Side-chain swaps in a nanobody against a Lysinibacillus immunity protein

The surface this nanobody covers is mostly helical, with aromatic and aliphatic side chains lying among aspartates and small polar residues. It belongs to the self-protective colicin-like immunity protein of Lysinibacillus, and the sequence here may be one domain of it.

Target: MINGQNVTSIIEKMKKLHINDPSITIYWDQLILEFNDVNDTIRFLDDCTEEEIGWLSSVFDDLAFKFQSKEYAECLKRLDEKYPDNVLSNLVELAESCID

Starting nanobody: QWQLVESGGGLVQAGGSLRLSCTASGFDIIFFFMGWYRQTAGNEREWVAAITFAGITRYADSVKGRFTISRDNAKNTVYLQMNSLKPEDTAVYYCAARDKRRFGLGREYDYWGQGTPVTVSS

Predicted starting complex, target first:
């Protein structure tokens, strides 16, 4: 089960960092841990705003490696179509390349 | 300004080993997804291995168990240790980097090295 309050809290903390602050990697680790189930993750991402997807996209490659899932790759494809400025085709291609 | 430089390629006998290095300058690899690709003449580049900022690794099936990717953030360098080399591994090997901070900013960064040729003879 995805803890949406925790995800929102992590995004708010990331927003406060200077772009070169290495602490961002701590928050990336926390996000990857929170997204613990592929189906829950897909449902969560499908309901996110454009801004939320923008911030979360920093770990989309990590989740592709973690899940190795066709359904996750299809989720990213939907998000790329819905929010073309946030999710790049290369992340969709990466997720497709990771499918078991 | 921003540069990736590969080294360590060469000619090796089948069954041998090589270690490729990729050193970044102008940016800090801690913010980057890093990978190795290879290309044979007349073919598309193919993904070989990748490593996340946290050190989680993935490999193409064709190299799994033989190749190891690693990173040394203090030296700003990524390595590809290639063991049990086969003639099919002959290719130009490229290092690539993608800035994770910029995925969701409507930009994509692809930094590529110039490539280092590897020839595996039988």
């Amino acid at each position: 089960m995805i803890n949406g309050q925790n995800v929102t809290s992590i995004i708010e903390k990331m927003k406060k960092l200077h772009i070169n602050d290495p602490s961002i990697t701590i928050y990336w680790d926390q996000l990857i841990l929170e997204f613990n189930d592929v189906n829950d993750t897909i449902r969560f991402l499908d309901d996110c705003t454009e801004e939320e997807i923008g911030w979360l996209s920093s770990v989309f490659d990590d989740l592709a490696f973690k899940f190795q899932s066709k359904e996750y790759a299809e989720c990213l494809k939907r998000l790329d179509e819905k929010y073309p400025d946030n999710v790049l085709s290369n992340l969709v291609e990466l997720a497709e390349s990771c499918i078991d | 300004q921003w540069q990736l430089v590969e080294s360590g390629g060469g000619l090796v006998q089948a069954g041998g080993s090589l270690r490729l290095s990729c050193t970044a300058s102008g940016f800090d690899i801690i913010f980057f997804f890093m990978g190795w690709y290879r290309q044979t003449a007349g073919n598309e580049r193919e993904w070989v291995a990748a490593i996340t900022f946290a050190g989680i690794t993935r490999y193409a099936d064709s190299v799994k168990g033989r190749f190891t990717i690693s990173r040394d953030n203090a030296k700003n360098t990524v390595y590809l240790q290639m063991n049990s080399l086969k003639p099919e591994d002959t290719a130009v090997y490229y290092c690539a980097a993608r800035d994770k901070r910029r995925f969701g900013l409507g930009r994509e960064y692809d930094y590529w090295g110039q490539g280092t040729p590897v020839t595996v003879s039988s």

Nothing here is measured: structures and binding effects alike are computational predictions. Residues are numbered sequentially along each chain, without an antibody numbering scheme. Every swap is made in the binder, and each mutant is compared with the working design, the best so far, which changes only when a mutant comes out ahead.

1. R101 in CDR3 lies against target I19 and W28 and hydrogen-bonds to N20 and the I19 backbone. What does R to Y at position 101 do? Result: The swap is predicted to be very harmful. No reliable binding arrangement emerges, perhaps because a rigid phenol cannot reproduce the hydrogen bonds of arginine's guanidinium group.

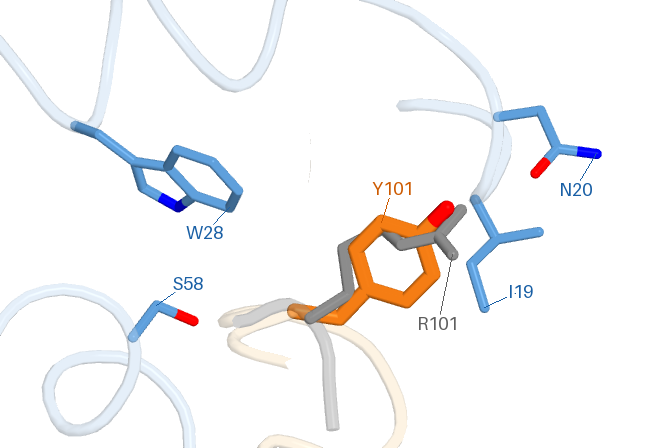
R to Y at position 101, with the mutant laid onto the earlier pose, showing the old side chain in gray, the new one in orange and target I19, N20, W28 and S58 in blue. These views use one predicted model apiece and draw its polar contacts as dashes; the text counts only contacts that most of the models share.

2. F31 in CDR1 nestles among target N20, D21, P22, I24 and W28. How does F to V at position 31 fare? Result: It comes out far behind in the prediction. The binder cannot be placed with confidence, and valine is probably too small to span this patch.

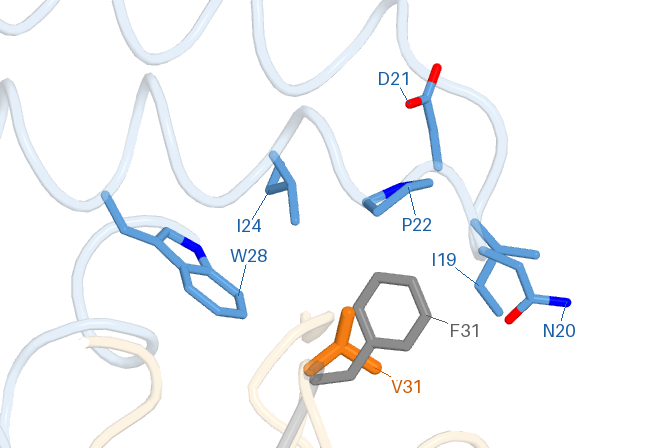
F to V at position 31, beside target N20, D21, P22, I24 and W28.

3. Binder R101 combines packing at target I19 and W28 with hydrogen bonds to I19 and N20. What follows from R to M at position 101? Result: The modelled interaction gets much weaker, with no dependable pose. Methionine resembles arginine's nonpolar stem, so the stem alone seems insufficient.

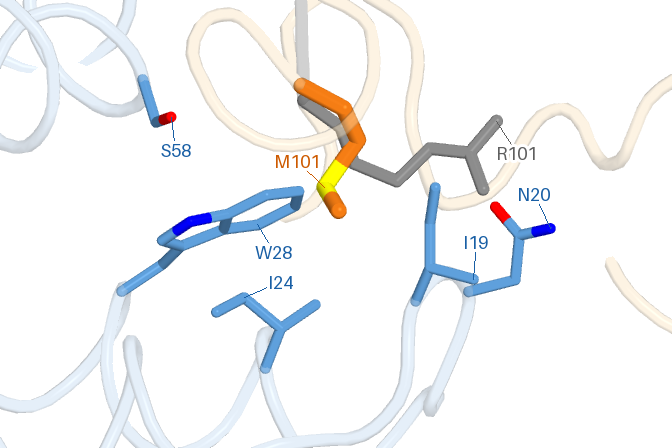
R to M at position 101, near target I19, N20, I24 and W28.

4. R to K at position 101 puts a different positive side chain where arginine meets target I19, N20 and W28. What is the effect? Result: This mutant falls far behind in the prediction, and its placement is uncertain. Charge apparently does not replace arginine's reach and its spread of hydrogen-bond donors.

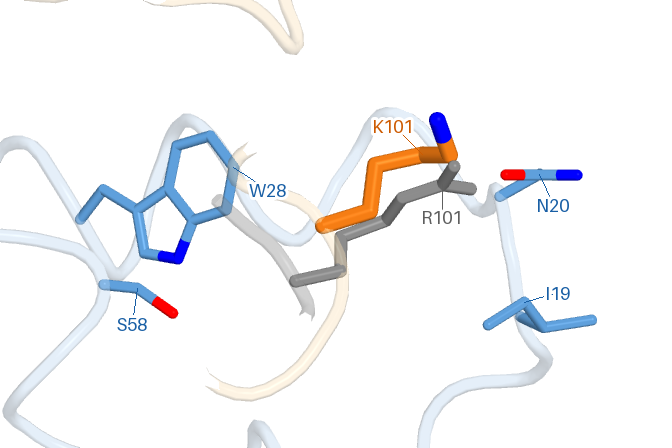
R to K at position 101, near target I19, N20 and W28.

5. I56 in CDR2 only grazes target F65. What happens with I to G at position 56? Result: The swap is predicted to be helpful and joins the working design. G56 also hardly reaches F65, but binder T52 and the F53 backbone gain hydrogen bonds to target D62, and binder I30 meets target T25. Binder R58 loses its bond to the F65 backbone. Glycine's flexibility may let the loop settle closer to D62.

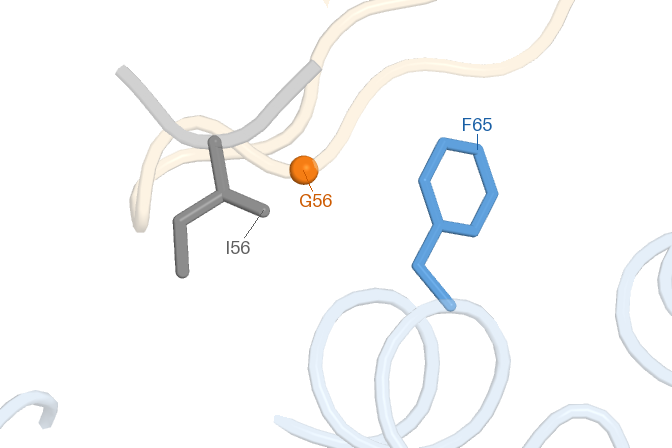
I to G at position 56, beside target F65.

6. In the working design, F103 in CDR3 now just brushes target S57 and N86. How does F to A at position 103 compare? Result: The modelled interaction gets weaker. Alanine keeps a faint contact with S57, and binder I30 leaves target T25. Such light contacts explain little, though the ring may help shape CDR3.

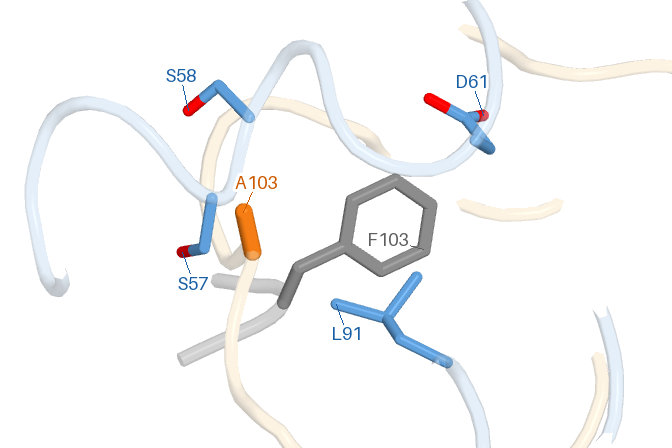
F to A at position 103, with target S57, S58, D61 and L91.

7. F33 in CDR1 rests on target D61, F65 and L94. What does F to S at position 33 bring? Result: It is predicted to be harmful. Serine hydrogen-bonds to D61, and binder R98 forms a salt bridge there, but the ring's packing goes, as does the binder F53 backbone bond to target D62. The polar gains probably do not repay uncovering F65 and L94.

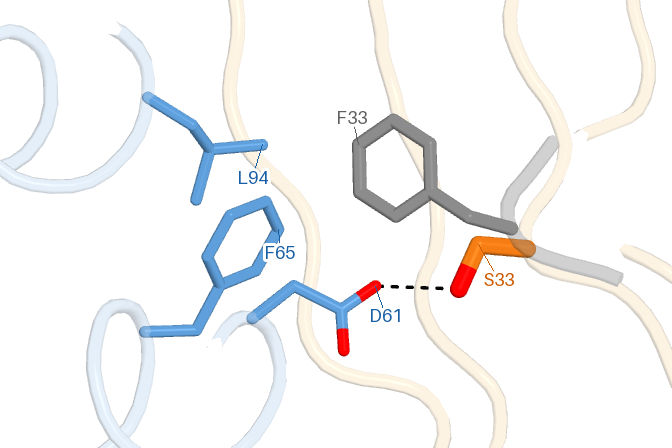
F to S at position 33, facing target D61, F65 and L94.

8. L105 in CDR3 makes only glancing contact with target D85 and V87. What comes of L to W at position 105? Result: The modelled interaction gets stronger, and the working design takes on W105. Tryptophan lies against target D61, N90, L91 and L94, and its backbone hydrogen-bonds to N90. The binder R102 backbone also bonds to target S58, although binder F31 leaves target W28. The broad indole plausibly covers nonpolar surface that leucine misses.

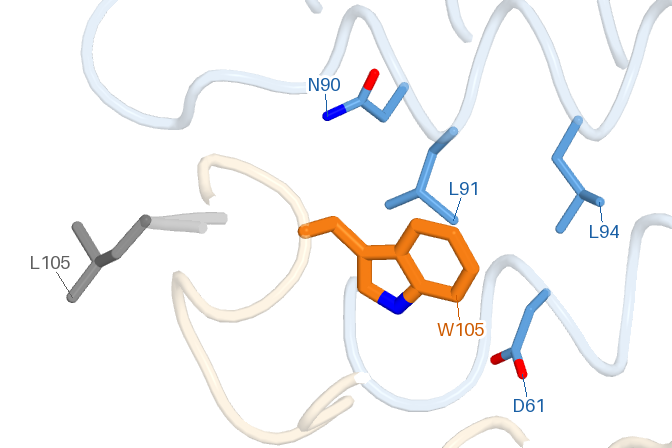
L to W at position 105, with the earlier binder laid onto the new pose beside target D61, N90, L91 and L94.

9. Binder W105 now covers target D61, N90, L91 and L94. Where does W to V at position 105 lead? Result: The mutant comes out far behind in the prediction. Valine merely skims target V87, and binder F53 and R58 lose hydrogen bonds to target D62 and C98, respectively. A short branched side chain likely cannot anchor this part of CDR3.

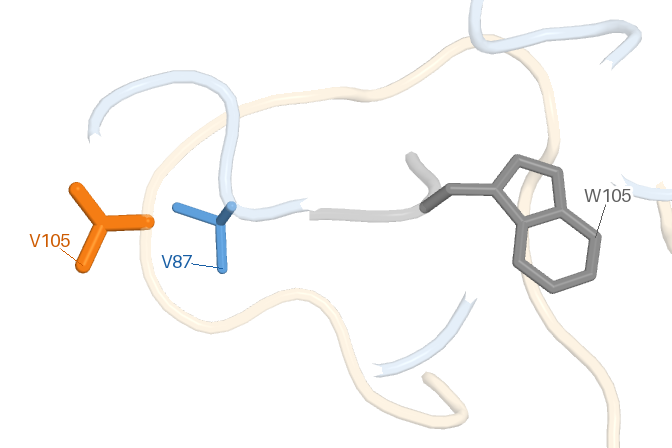
W to V at position 105, with the earlier binder laid onto the new pose beside target V87.

10. Binder R101 still touches target I19 and W28 and bonds to N20 and the I19 backbone. How does R to H at position 101 fare? Result: It is predicted to be very harmful. Histidine keeps the packing and the I19 bond and adds target I24, but loses the bond to N20. That bond may matter, together with arginine's length and charge.

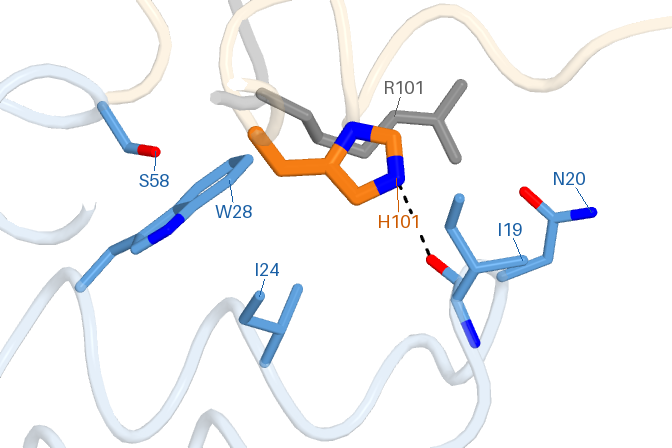
R to H at position 101, near target I19, N20, I24 and W28.

11. Binder F103 now leans on target N86. What is the effect of F to Q at position 103? Result: The modelled interaction weakens. Glutamine moves to target G54, and the binder G104 and G106 backbones gain hydrogen bonds, but binder R102 lets go of target W55 and S58. The ring may help position its neighbours.

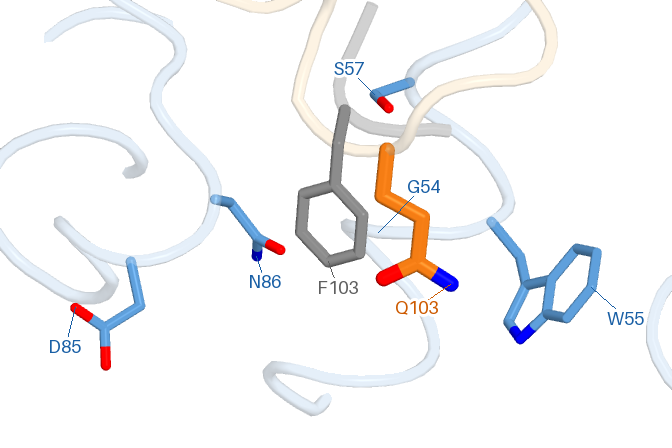
F to Q at position 103, with target G54, W55, S57 and N86.

12. Binder F31 sits against target N20, D21, P22 and I24. What does F to I at position 31 do? Result: The prediction puts it far behind. Isoleucine contacts target W28 instead, while binder I30, F33 and T52 each lose some packing. Hydrophobicity alone seems insufficient where a broad, flat ring fits.

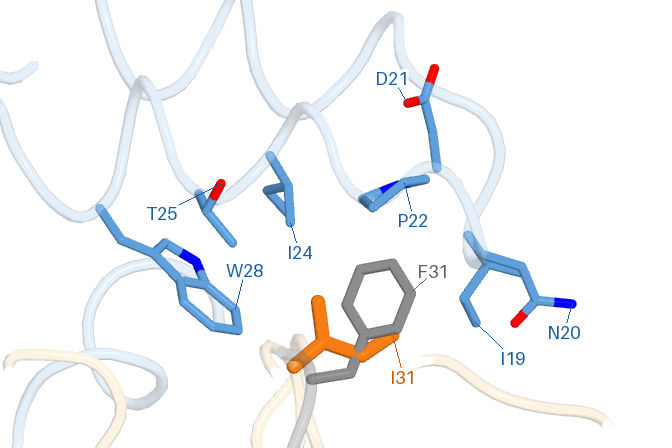
F to I at position 31, beside target N20, D21, P22, I24 and W28.

13. F53 in CDR2 fits among target T25, W28, D29 and I32, with its backbone bonded to D62. What happens with F to R at position 53? Result: The swap is predicted to be harmful. Arginine keeps T25 and forms a salt bridge with D29, but gives up W28 and I32. The charge pair is probably worth less than the lost nonpolar packing.

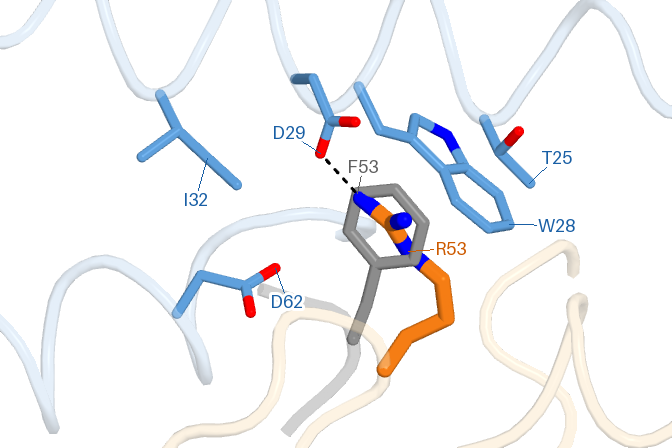
F to R at position 53, among target T25, W28, D29, I32 and D62.

14. R58 in CDR2 touches target F65 and C98, bonds to the S97 and C98 backbones, and forms a salt bridge with D100. How does R to F at position 58 compare? Result: It is predicted to be harmless, coming out about level, so R58 stays. The ring lies on target A64, F65, L94 and C98, and binder W47 reaches target L94 and S97, while CDR1 sheds some contacts. New packing appears to offset the lost polar bonds.

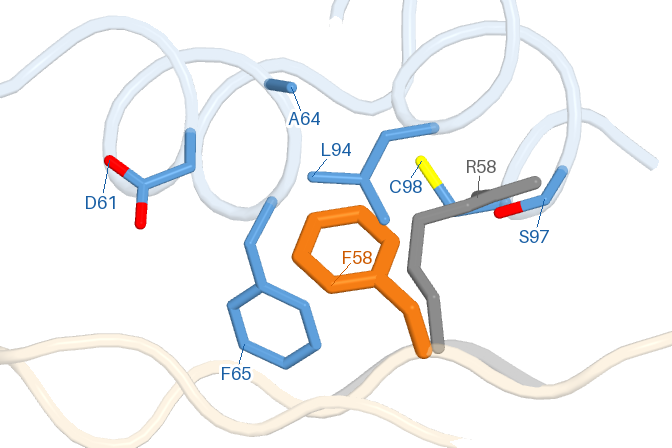
R to F at position 58, with the earlier binder laid onto the new pose beside target A64, F65, L94, C98 and D100.

15. Binder F103 has target N86 as its packing partner. What follows from F to V at position 103? Result: The mutant comes out behind in the prediction. Valine touches both N86 and target G54, yet binder R102 again loses target W55 and S58. This suggests that the ring's role in shaping the loop goes beyond touching N86.

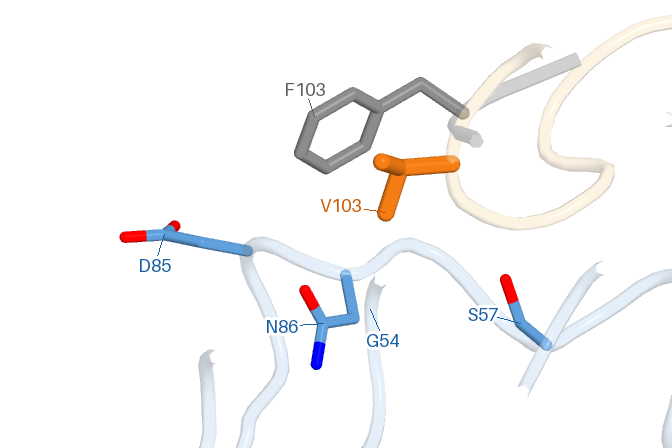
F to V at position 103, with target G54, S57, D85 and N86.

16. The ring of binder F53 contacts target T25, W28, D29 and I32. What does F to I at position 53 bring? Result: The modelled interaction gets far weaker, and no trustworthy pose is found. Isoleucine branches close to the backbone and may lack the reach or shape for this site.

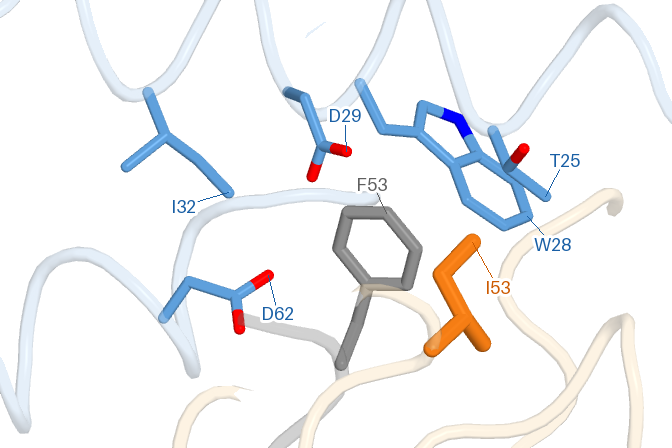
F to I at position 53, among target T25, W28, D29, I32 and D62.

17. Binder R58 engages target F65, S97, C98 and D100. What comes of R to E at position 58? Result: The swap is predicted to be very harmful, leaving the binder's placement unresolved. Glutamate may be repelled by D100, and it offers neither arginine's hydrogen-bond donors nor phenylalanine's packing surface.

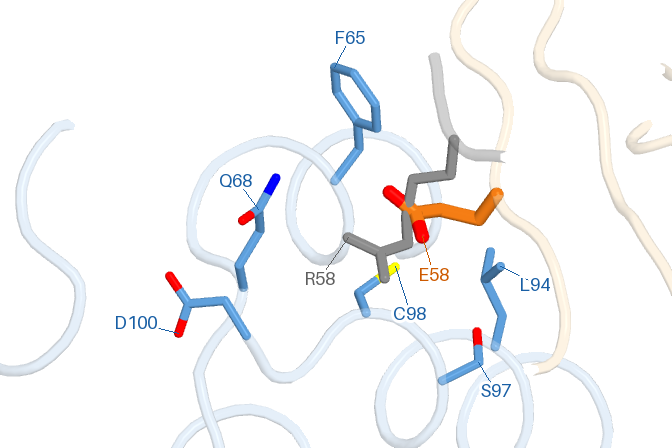
R to E at position 58, near target F65, S97, C98 and D100.

18. T52 in CDR2 tucks against target D61, D62 and F65 and hydrogen-bonds to D62. How does T to K at position 52 fare? Result: It lands far behind in the prediction. Lysine makes a salt bridge with D62, but the whole binder shifts, losing the F53 backbone bond to D62 and the I30 contacts with target P22 and T25. The space is probably too tight for a long side chain.

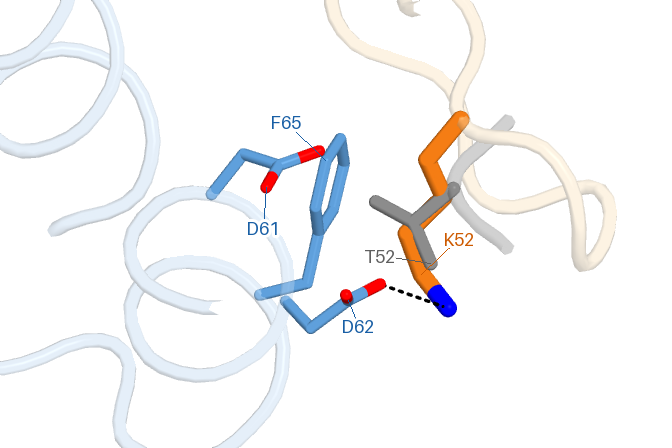
T to K at position 52, facing target D61, D62 and F65.

19. R102 in CDR3 rests on target G54 and W55, with its backbone bonded to S58. What does R to N at position 102 do? Result: The mutant comes out ahead in the prediction and becomes the working design. Asparagine has no lasting target contact, but binder F31 regains target W28, and binder F103 moves from target N86 to S57 and S58. Binder W105 loses its contact with target D61 and its bond to N90. The benefit seems indirect, perhaps because a smaller residue lets CDR3 reseat.

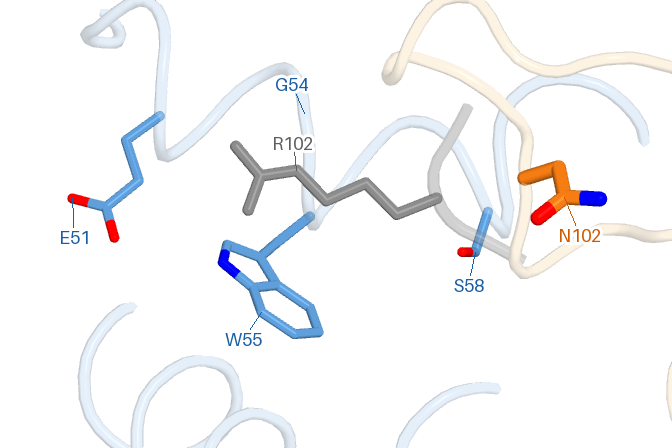
R to N at position 102, near target E51, G54, W55 and S58.

The best design overall carries I to G at position 56, L to W at position 105 and R to N at position 102. It comes out far ahead of the start in the prediction, with a confidently modelled interface.

Final nanobody: QWQLVESGGGLVQAGGSLRLSCTASGFDIIFFFMGWYRQTAGNEREWVAAITFAGGTRYADSVKGRFTISRDNAKNTVYLQMNSLKPEDTAVYYCAARDKRNFGWGREYDYWGQGTPVTVSS

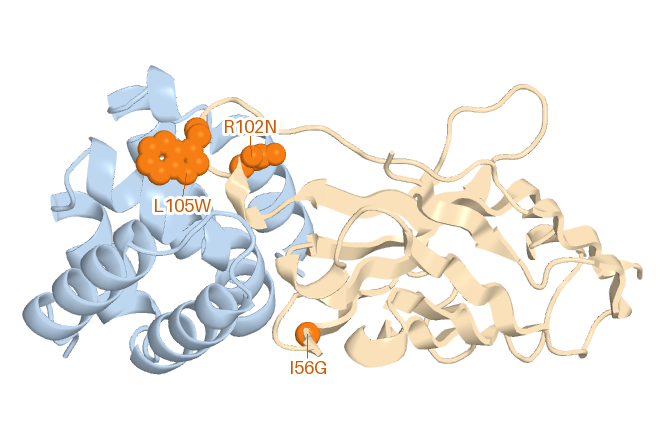
The whole final complex, with the target pale blue, the binder pale orange and the side chains that differ from the start as orange spheres.

Against this target, the predictions favor aromatic rings on the binder: F31 at target P22, I24 and W28, F53 at W28 and I32, F33 at F65 and L94, and F103 at S57, S58 and L91. They also favor tryptophan at binder position 105, although it ends up on target G54 and W55, so its exact seat is less certain.

The favored polar anchors are binder R101, at target I19 and N20, and the small T52, hydrogen-bonded to target D62. Binder K100 forms salt bridges with target D61 and D62, but no swap tests it. Binder position 58 accepts arginine or phenylalanine, while G56 and N102 appear to help by letting other residues fit.

The predictions argue against replacing the rings with smaller or aliphatic side chains, trading their packing for a polar bond, substituting even lysine for binder R101, crowding binder position 52, or placing a negative charge near target D100.